Q: The target is a bacterial DUF6597 domain-containing transcriptional factor, or possibly one domain of it: MIRDNRVKVRFFAPPADLAPCISVLYRMEIDLPEGEVMTDYLHPEWCNLRFFARNLPRAEVADGTTIHGKRFLAAGPSSYPTRFQIGATRMWGLGLLPLGWARFIGVPAADFANTAADGEAEAAFAPFAPWCD

The starting nanobody, numbered sequentially along its chain: QVQLVESGGGLVQAGGSLRLSCAASGSISSFFLTGWYRQAPGKQRELVATILMSRNTFYADSVKGRFTISRDNAKNTVYLQMNSLKPEDTAVYYCRHYQFRGGELYDYWGQGTQVTVSS

Predicted starting complex, target first:
């Protein structure tokens, strides 16, 4: 729930030249006591890349598969929300439209449908790894 | 803070070529988008060409086939090779670097370099 008073969200307009490629740019600040976590659901998008500063999340995708402890999570097209268990952190994210996937990622989007990958481990997302810092 | 310095502009006859350079004071490897824009007198600034961090390129229709954008991350420099120049290409050319990292937007512009194409 992005309306929680402990969660602050800011959206950024992409540059006009990237509007056909980018659906959303955002930053989320999660303010929780240390050691505490919250469960939240992030809305399905055609594609999204998410980056976490600390207290790295546990994420569960549509088939129940989980990914844990990654600072860069990359997801292709999804019909389902991803369920996150997340502590106090800053998260920032990028939603890609189909044209954006083709231009920035370039591999078949179906290979990443309804799942999440470690963006630092997959070659397809290597250009975005510096965004973690 | 990154600073951008364009160079390579000047006066050239129609049909000629120029190569513009945009040197950055810091690393450009993480920049999401780099582009060249131009502004002719009395007109609004317009996109000419972009190159993404993935090295994919995009060109305005008016320059396709004549202009080529490239980037050299080791030299922190972006280039615009302009061939078959026309008088309507006359403008001040600006480079732009755009970055979204750590949840912050950084949008850097150079001071511009004049290109004048005589008939």
């Amino acid at each position: 729930m992005i309306r929680d008073n402990r969660v602050k969200v800011r959206f950024f307009a992409p540059p006009a030249d990237l509007a056909p490629c980018i659906s959303v740019l955002y930053r989320m600040e999660i303010d929780l006591p240390e050691g505490e976590v919250m469960t939240d659901y992030l809305h399905p998008e055609w594609c999204n890349l998410r980056f976490f500063a600390r207290n790295l999340p546990r994420a569960e995708v549509a088939d129940g598969t989980t990914i844990h402890g990654k600072r860069f999570l990359a997801a292709g097209p999804s019909s389902y929300p991803t369920r996150f268990q997340i502590g106090a952190t800053r998260m920032w994210g990028l939603g890609l439209l189909p044209l954006g996937w083709a231009r920035f990622i370039g591999v078949p989007a179906a290979d990443f449908a309804n799942t999440a990958a470690d963006g630092e481990a997959e070659a397809a997302f290597a250009p975005f790894a510096p965004w973690c810092d | 803070q990154v600073q951008l310095v364009e160079s390579g502009g000047g006066l050239v006859q129609a049909g000629g070529s120029l190569r513009l350079s945009c040197a950055a004071s810091g690393s450009i490897s993480s920049f999401f988008l780099t582009g060249w824009y131009r502004q002719a007198p009395g007109k609004q600034r317009e996109l000419v060409a972009t190159i993404l961090m993935s090295r994919n390129t995009f060109y305005a229709d008016s320059v396709k086939g004549r202009f080529t954008i490239s980037r050299d991350n080791a030299k922190n420099t972006v280039y615009l090779q302009m061939n078959s120049l026309k008088p309507e290409d006359t403008a001040v050319y600006y480079c732009r670097h755009y970055q979204f990292r750590g949840g912050e937007l950084y949008d850097y512009w150079g001071q511009g370099t004049q290109v004048t194409v005589s008939s």

A: All structures and outcomes here are computed rather than measured, with each edit judged from its predicted interface.

Q: How would Phe100→Leu, in the binder's CDR3, change engagement with the target?

A: It is predicted to weaken engagement. Phe100 nestles among the target's Phe12, Leu25, Trp92 and Trp131. Leucine keeps the other contacts but loses Trp92, suggesting that this largely aromatic pocket needs a broader side chain to fill it. Phe100 stays.

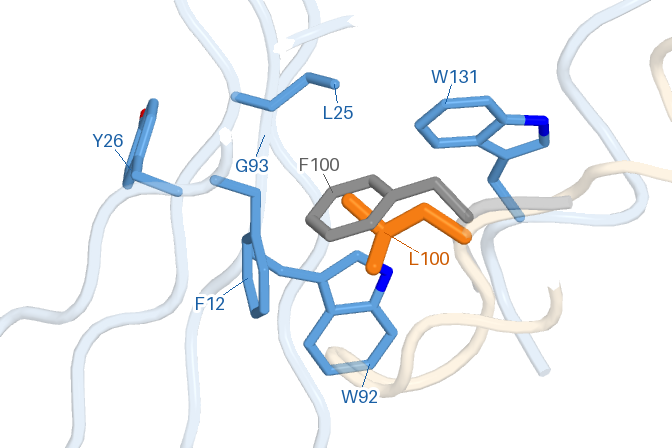
Phe100→Leu near the target's Phe12, Leu25, Trp92 and Trp131, with the old side chain in gray, the new one in orange and target residues in blue. Only one of the repeated predictions is pictured each time, with dashes for its possible hydrogen bonds; the description keeps to bonds found in a majority of the models.

Q: Does Tyr98→Arg, also in CDR3, make a better or a worse binder?

A: A far worse one, by prediction. Tyr98 rests against the target's Pro15, whereas the arginine variant cannot be placed reliably on the target at all. There are no new contacts to interpret, but a flexible, charged chain is plausibly a poor substitute for a flat ring against proline.

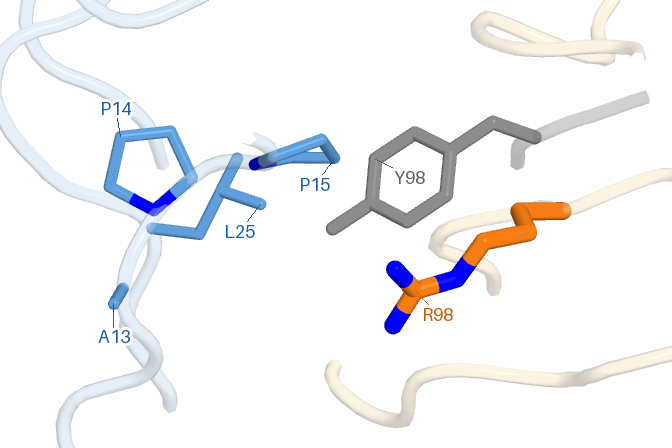
Tyr98→Arg beside the target's Pro14, Pro15 and Leu25.

Q: Rank the CDR3 edit Gly103→Tyr against the running best: which binds more strongly?

A: The running best, still the starting design, by a large predicted margin. The binder's Gly103 hydrogen-bonds through its backbone to the target's Arg27. With tyrosine, no dependable binding arrangement emerges. Glycine may allow a loop shape or a close approach that a side chain hinders.

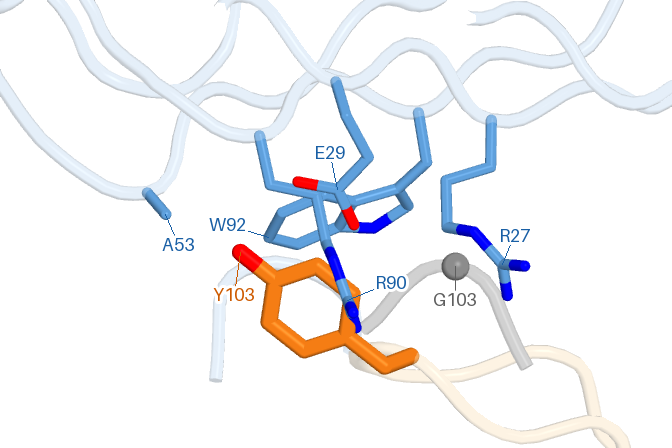
Gly103→Tyr laid onto the earlier design's pose, near the target's Arg27, Arg90 and Trp92.

Q: Would dropping Leu105→Ile, in CDR3, mean missing a better binder?

A: Yes, it is predicted to bind better and becomes the running best. Both side chains touch Phe12 on a target strand. Elsewhere, the binder's Asn56 gains a hydrogen bond to the backbone of the target's Arg103. Isoleucine's branching near the backbone might steady the loop, but the local contacts do not explain the gain.

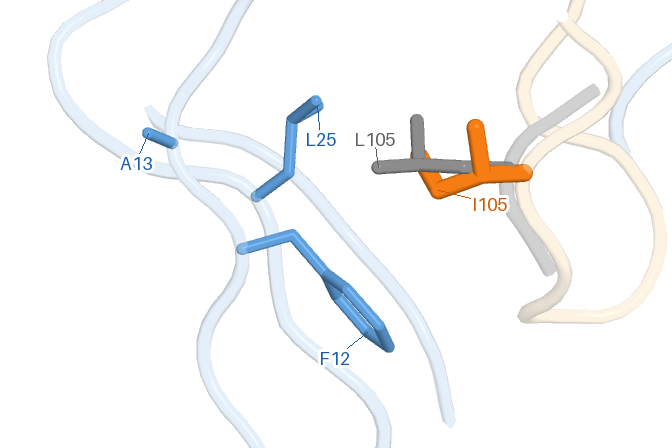
Leu105→Ile beside the target's Phe12, Ala13 and Leu25.

Q: Does Asn56→Phe + Tyr98→Trp disrupt association with the target?

A: No, predicted association improves, and both edits carry forward. In CDR2, Phe56 trades asparagine's hydrogen bond for nonpolar contact with the target's Phe104 and Pro127. In CDR3, Trp98 keeps the target's Pro15 and also reaches Leu25.

The pose shifts too. The binder's Leu33 meets the target's Pro15, its Leu47 touches Asp17, and its Thr50 hydrogen-bonds to Asp17. Meanwhile its Phe32 leaves the target's Phe104, Phe128 and Trp131. Broader hydrophobic coverage probably helps, but neither edit can be credited alone.

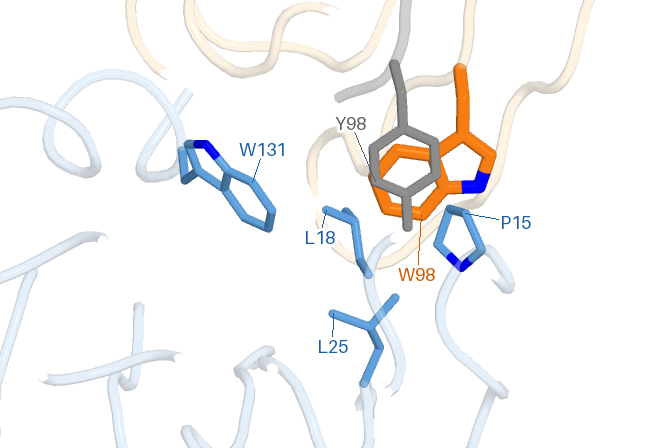
Tyr98→Trp near the target's Pro15, Leu18, Leu25 and Trp131.

Q: Leu33→Tyr, in CDR1: good idea or bad idea for binding?

A: Good idea: predicted affinity rises, making this the running best. Tyrosine retains leucine's contacts with the target's Pro15 and Leu18, then adds both packing and a hydrogen bond with Asp17. A ring tipped with a hydroxyl seems well matched to a nonpolar patch bordered by an acid.

Elsewhere, the binder's Phe32 regains the target's Trp131, its Met53 reaches the target's Phe104, and its Glu104 forms a salt bridge with the target's Arg90.

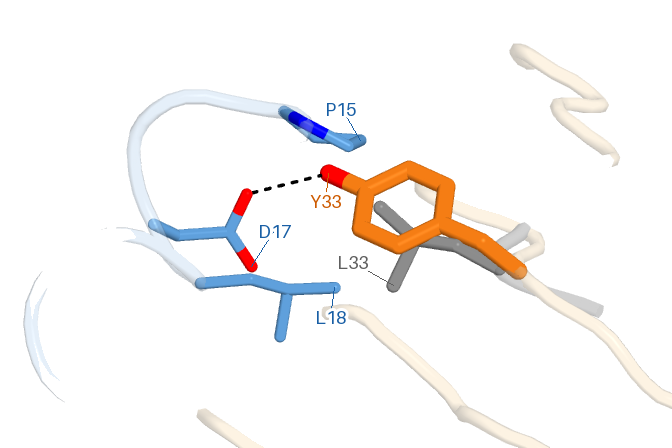
Leu33→Tyr beside the target's Pro15, Asp17 and Leu18.

Q: What would Tyr33→Arg do to engagement?

A: Modelled engagement weakens. Arginine still touches the target's Pro15 and Leu18 and makes a salt bridge with Asp17, but the ring's packing against Asp17 disappears. So does the bridge between the binder's Glu104 and the target's Arg90. Pairing charges apparently does not make up for tyrosine's fit, so Tyr33 stays.

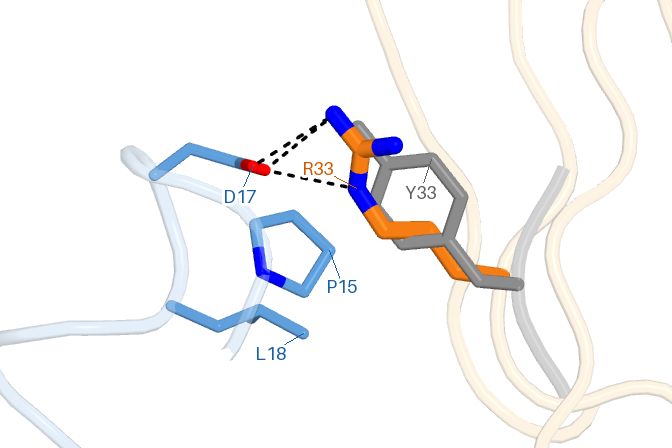
Tyr33→Arg near the target's Pro15, Asp17 and Leu18.

Q: Is the binder better or worse with Tyr33→Phe?

A: Much worse, in the prediction. Phenylalanine remains against the target's Asp17 and Leu18 but loses Pro15 and cannot make the hydrogen bond. The binder's Thr50 also loses its bond to Asp17. Its Phe32 picks up the target's Leu18, Ile22 and Phe128, without rescuing the result. Since only a hydroxyl is removed, that group likely helps position this part of the interface.

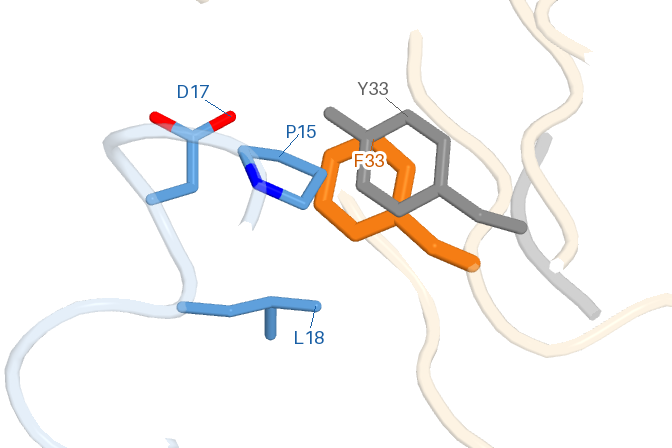
Tyr33→Phe next to the target's Pro15, Asp17 and Leu18.

Q: How does Gly103→Tyr rank when made on the current running best?

A: The running best is predicted to bind more strongly. This time tyrosine keeps the backbone bond to the target's Arg27 and lies against Arg27, Arg90, Met91 and Trp92. The binder's Ser30 and Phe31 gain contacts too.

However, its Phe32 loses the target's Trp131, and its Met53 loses the target's Phe104 and Pro127. Accommodating the ring seems to cost more valuable packing along the target's helices.

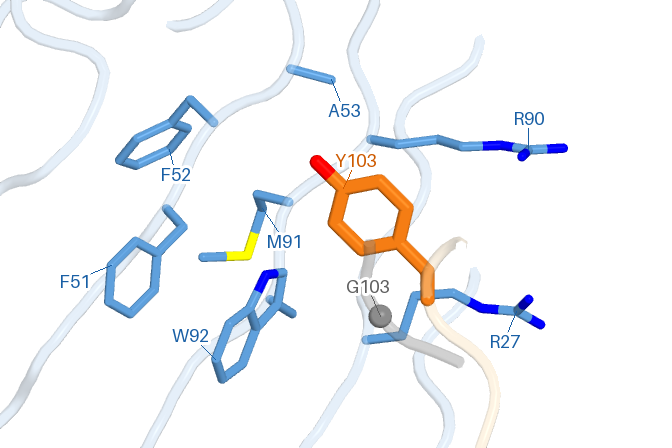
Gly103→Tyr among the target's Arg27, Arg90, Met91 and Trp92.

Q: If Phe58→Tyr, in CDR2, is set aside, is a better binder missed?

A: No, predicted binding is about the same, and Phe58 is retained. Phenylalanine touches the target's Arg103 and Phe104, while tyrosine only grazes Asp17. The binder's Phe31 gains a backbone hydrogen bond to the target's Trp131. Either these changes balance, or position 58 contributes little.

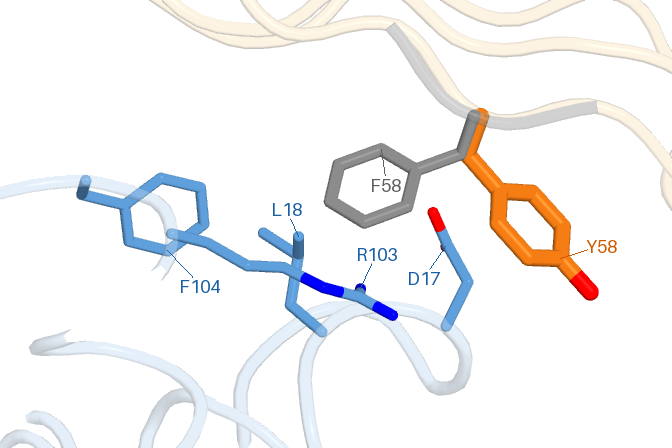
Phe58→Tyr near the target's Asp17, Leu18, Arg103 and Phe104.

Q: Does Phe100→Tyr + Gly103→Ser disturb association?

A: Yes, severely, according to the model. Tyr100 hydrogen-bonds to the backbone of the target's Tyr26, but loses packing with Leu25 and Tyr26. Ser103 keeps the backbone bond to the target's Arg27 and adds contact with it. The target's Arg90 loses both its hydrogen bond with the binder's Gly102 and its salt bridge with the binder's Glu104.

A hydroxyl in the hydrophobic pocket or a side chain at 103 could displace the loop, but this variant cannot separate the two.

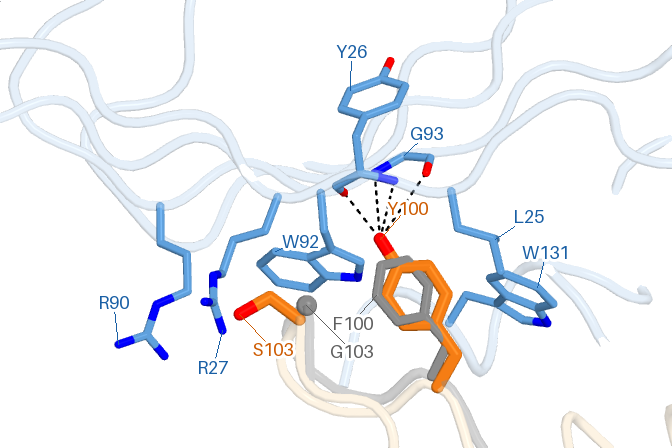
Phe100→Tyr + Gly103→Ser near the target's Leu25, Tyr26, Arg27, Arg90 and Trp92.

Q: Gly103→Val: good or bad for binding?

A: Bad: predicted binding drops. Valine preserves the backbone bond to the target's Arg27 and touches Arg27 and Arg90, while the binder's Ser30 reaches the target's Pro130. Yet the binder's Phe32 and Met53 lose the same contacts as with Tyr103. That recurrence suggests that even a modest side chain here changes how the binder sits.

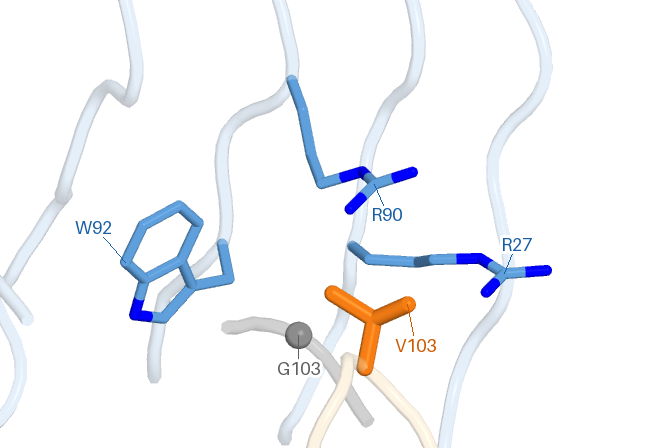
Gly103→Val beside the target's Arg27, Arg90 and Trp92.

Q: How would Tyr33→Phe + Thr57→Tyr affect engagement?

A: It is predicted to weaken greatly. Position 57, in CDR2, makes no lasting target contact with either side chain. Phe33 again loses the target's Pro15, and the hydrogen bonds from binder positions 33 and 50 to Asp17 vanish, although the binder's Tyr37 supplies one instead. The binder's Phe32 gains packing, while its Phe56 and Phe58 lose some.

Tyr33→Phe alone gives a similarly large decline, so it could account for this result.

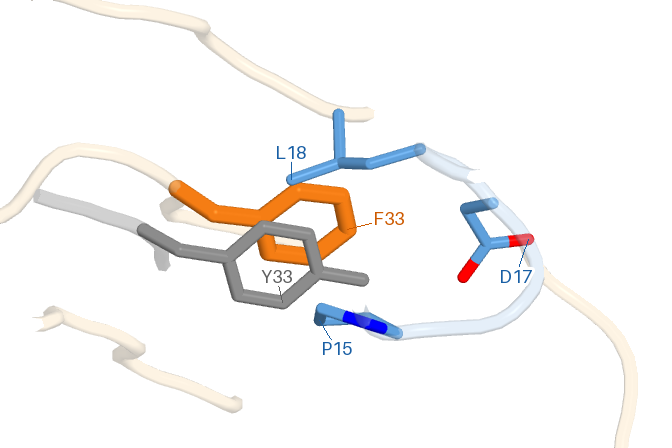
Tyr33→Phe by the target's Pro15, Asp17 and Leu18.

Q: Does Phe32→Tyr + Tyr33→Phe give a better binder or a worse one?

A: A far worse one, as modelled. In CDR1, Phe32 touches the target's Pro130 and Trp131, but Tyr32 keeps only Trp131. Binder positions 33 and 50 again lose their bonds to the target's Asp17, and the binder's Phe58 leaves the target's Phe104. A hydroxyl on the neighboring residue apparently cannot replace the one at 33.

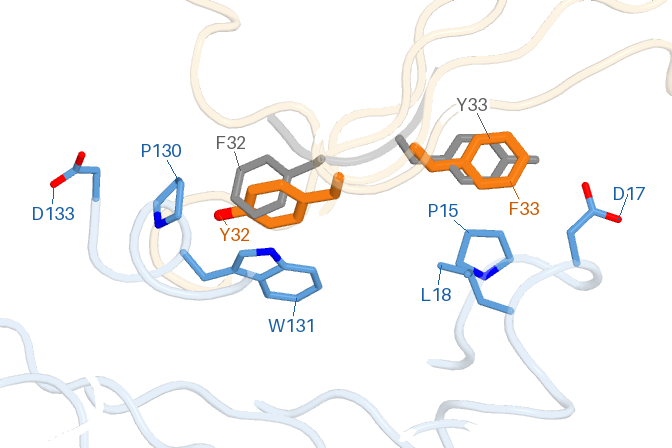
Phe32→Tyr + Tyr33→Phe near the target's Pro15, Asp17, Leu18, Pro130 and Trp131.

Q: Which binds more strongly, Phe31→Trp + Trp98→Met or the running best?

A: The running best has the stronger predicted binding. Neither side chain at CDR1 position 31 contacts the target consistently. Met98 holds the target's Pro15 but loses Leu25. The binder's Phe32 gains Pro15, while its Glu104 loses the bridge to the target's Arg90. Reduced coverage at 98 is a plausible cause, though an indirect effect of Trp31 cannot be excluded.

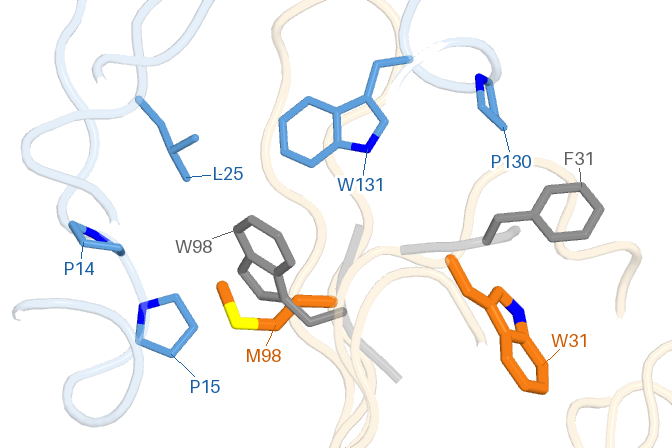
Phe31→Trp + Trp98→Met near the target's Pro15, Leu25, Pro130 and Trp131.

Q: Would skipping Arg96→Gly, at the base of CDR3, mean missing a better binder?

A: No, predicted binding declines. Arg96 forms a salt bridge with the target's Asp17 in the starting design, but now only brushes Pro15, and glycine makes no stable contact. The binder's Phe58 moves from the target's Arg103 and Phe104 to Asp17. Direct contacts explain little here; arginine may support the loop's shape, which glycine could loosen.

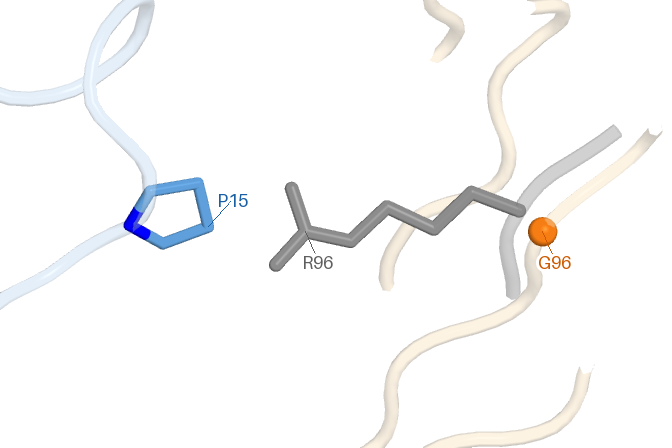
Arg96→Gly near the target's Pro15.

Q: Does Phe32→Arg + Tyr33→Phe disrupt association?

A: Yes, predicted association weakens. Arg32 keeps contact with the target's Pro130 and Trp131 and adds a hydrogen bond to Pro130's backbone. Phe33 loses the target's Pro15, and the binder's Tyr37 bonds to Asp17 in place of positions 33 and 50. The binder's Phe58 also loses the target's Phe104.

The decline is smaller than with Tyr33→Phe alone, so Arg32 may partly compensate. Its effect alongside Tyr33 is unknown.

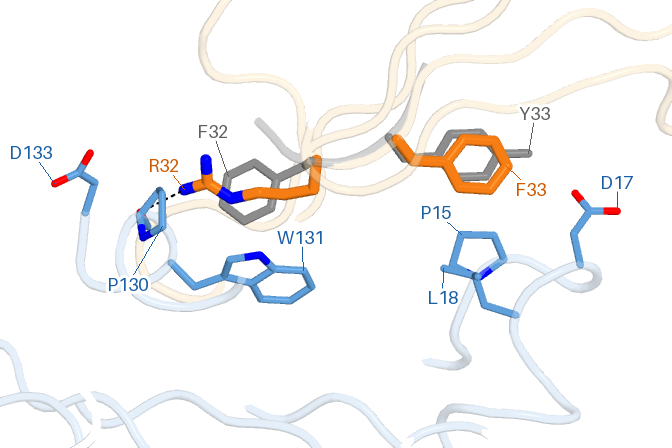
Phe32→Arg + Tyr33→Phe near the target's Pro15, Asp17, Leu18, Pro130 and Trp131.

Q: Which design is best overall?

A: The one carrying Leu33→Tyr + Asn56→Phe + Tyr98→Trp + Leu105→Ile. It is predicted to bind far better than the start, with a confidently modelled interface.

Its sequence is: QVQLVESGGGLVQAGGSLRLSCAASGSISSFFYTGWYRQAPGKQRELVATILMSRFTFYADSVKGRFTISRDNAKNTVYLQMNSLKPEDTAVYYCRHWQFRGGEIYDYWGQGTQVTVSS

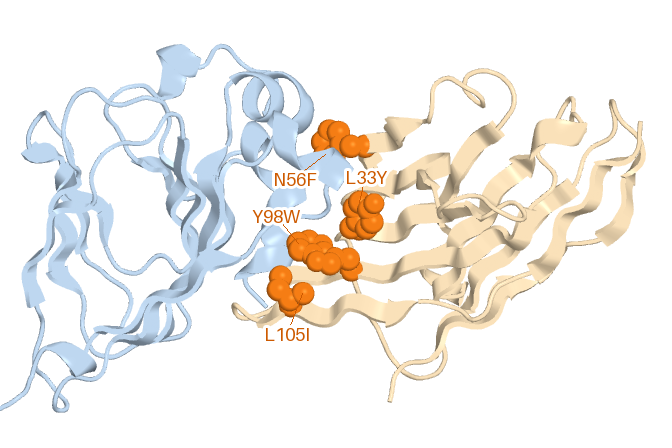
The whole final complex, with the target in pale blue, the binder in pale orange and side chains that differ from the start as orange spheres.

Q: What does this target want from a binder?

A: The predictions favor broad hydrophobic coverage with well-placed polar anchors. Binder position 33 prefers tyrosine, covering the target's Pro15 and Leu18 while joining the binder's Thr50 in hydrogen-bonding to Asp17. Position 100 favors phenylalanine in the pocket formed by the target's Phe12, Leu25, Tyr26, Trp92 and Trp131, with isoleucine at 105 also against Phe12.

The binder's Trp98 spans the target's Pro15 and Leu25, and its Phe56 covers the target's Phe104 and Pro127, though their benefit is shown only together. Its Phe32, Leu52 and Met53 extend nonpolar contact over the target's helices. At the CDR3 tip, its Gly102, Gly103 and Glu104 hold the target's Arg27 and Arg90 through backbone bonds and salt bridges.

The predictions argue against removing the hydroxyl at binder position 33, placing arginine at 33 or 98, shrinking Phe100, replacing Arg96 with glycine, or adding bulk at 103. A new local contact is no guarantee of improvement when the binder loses its fit elsewhere.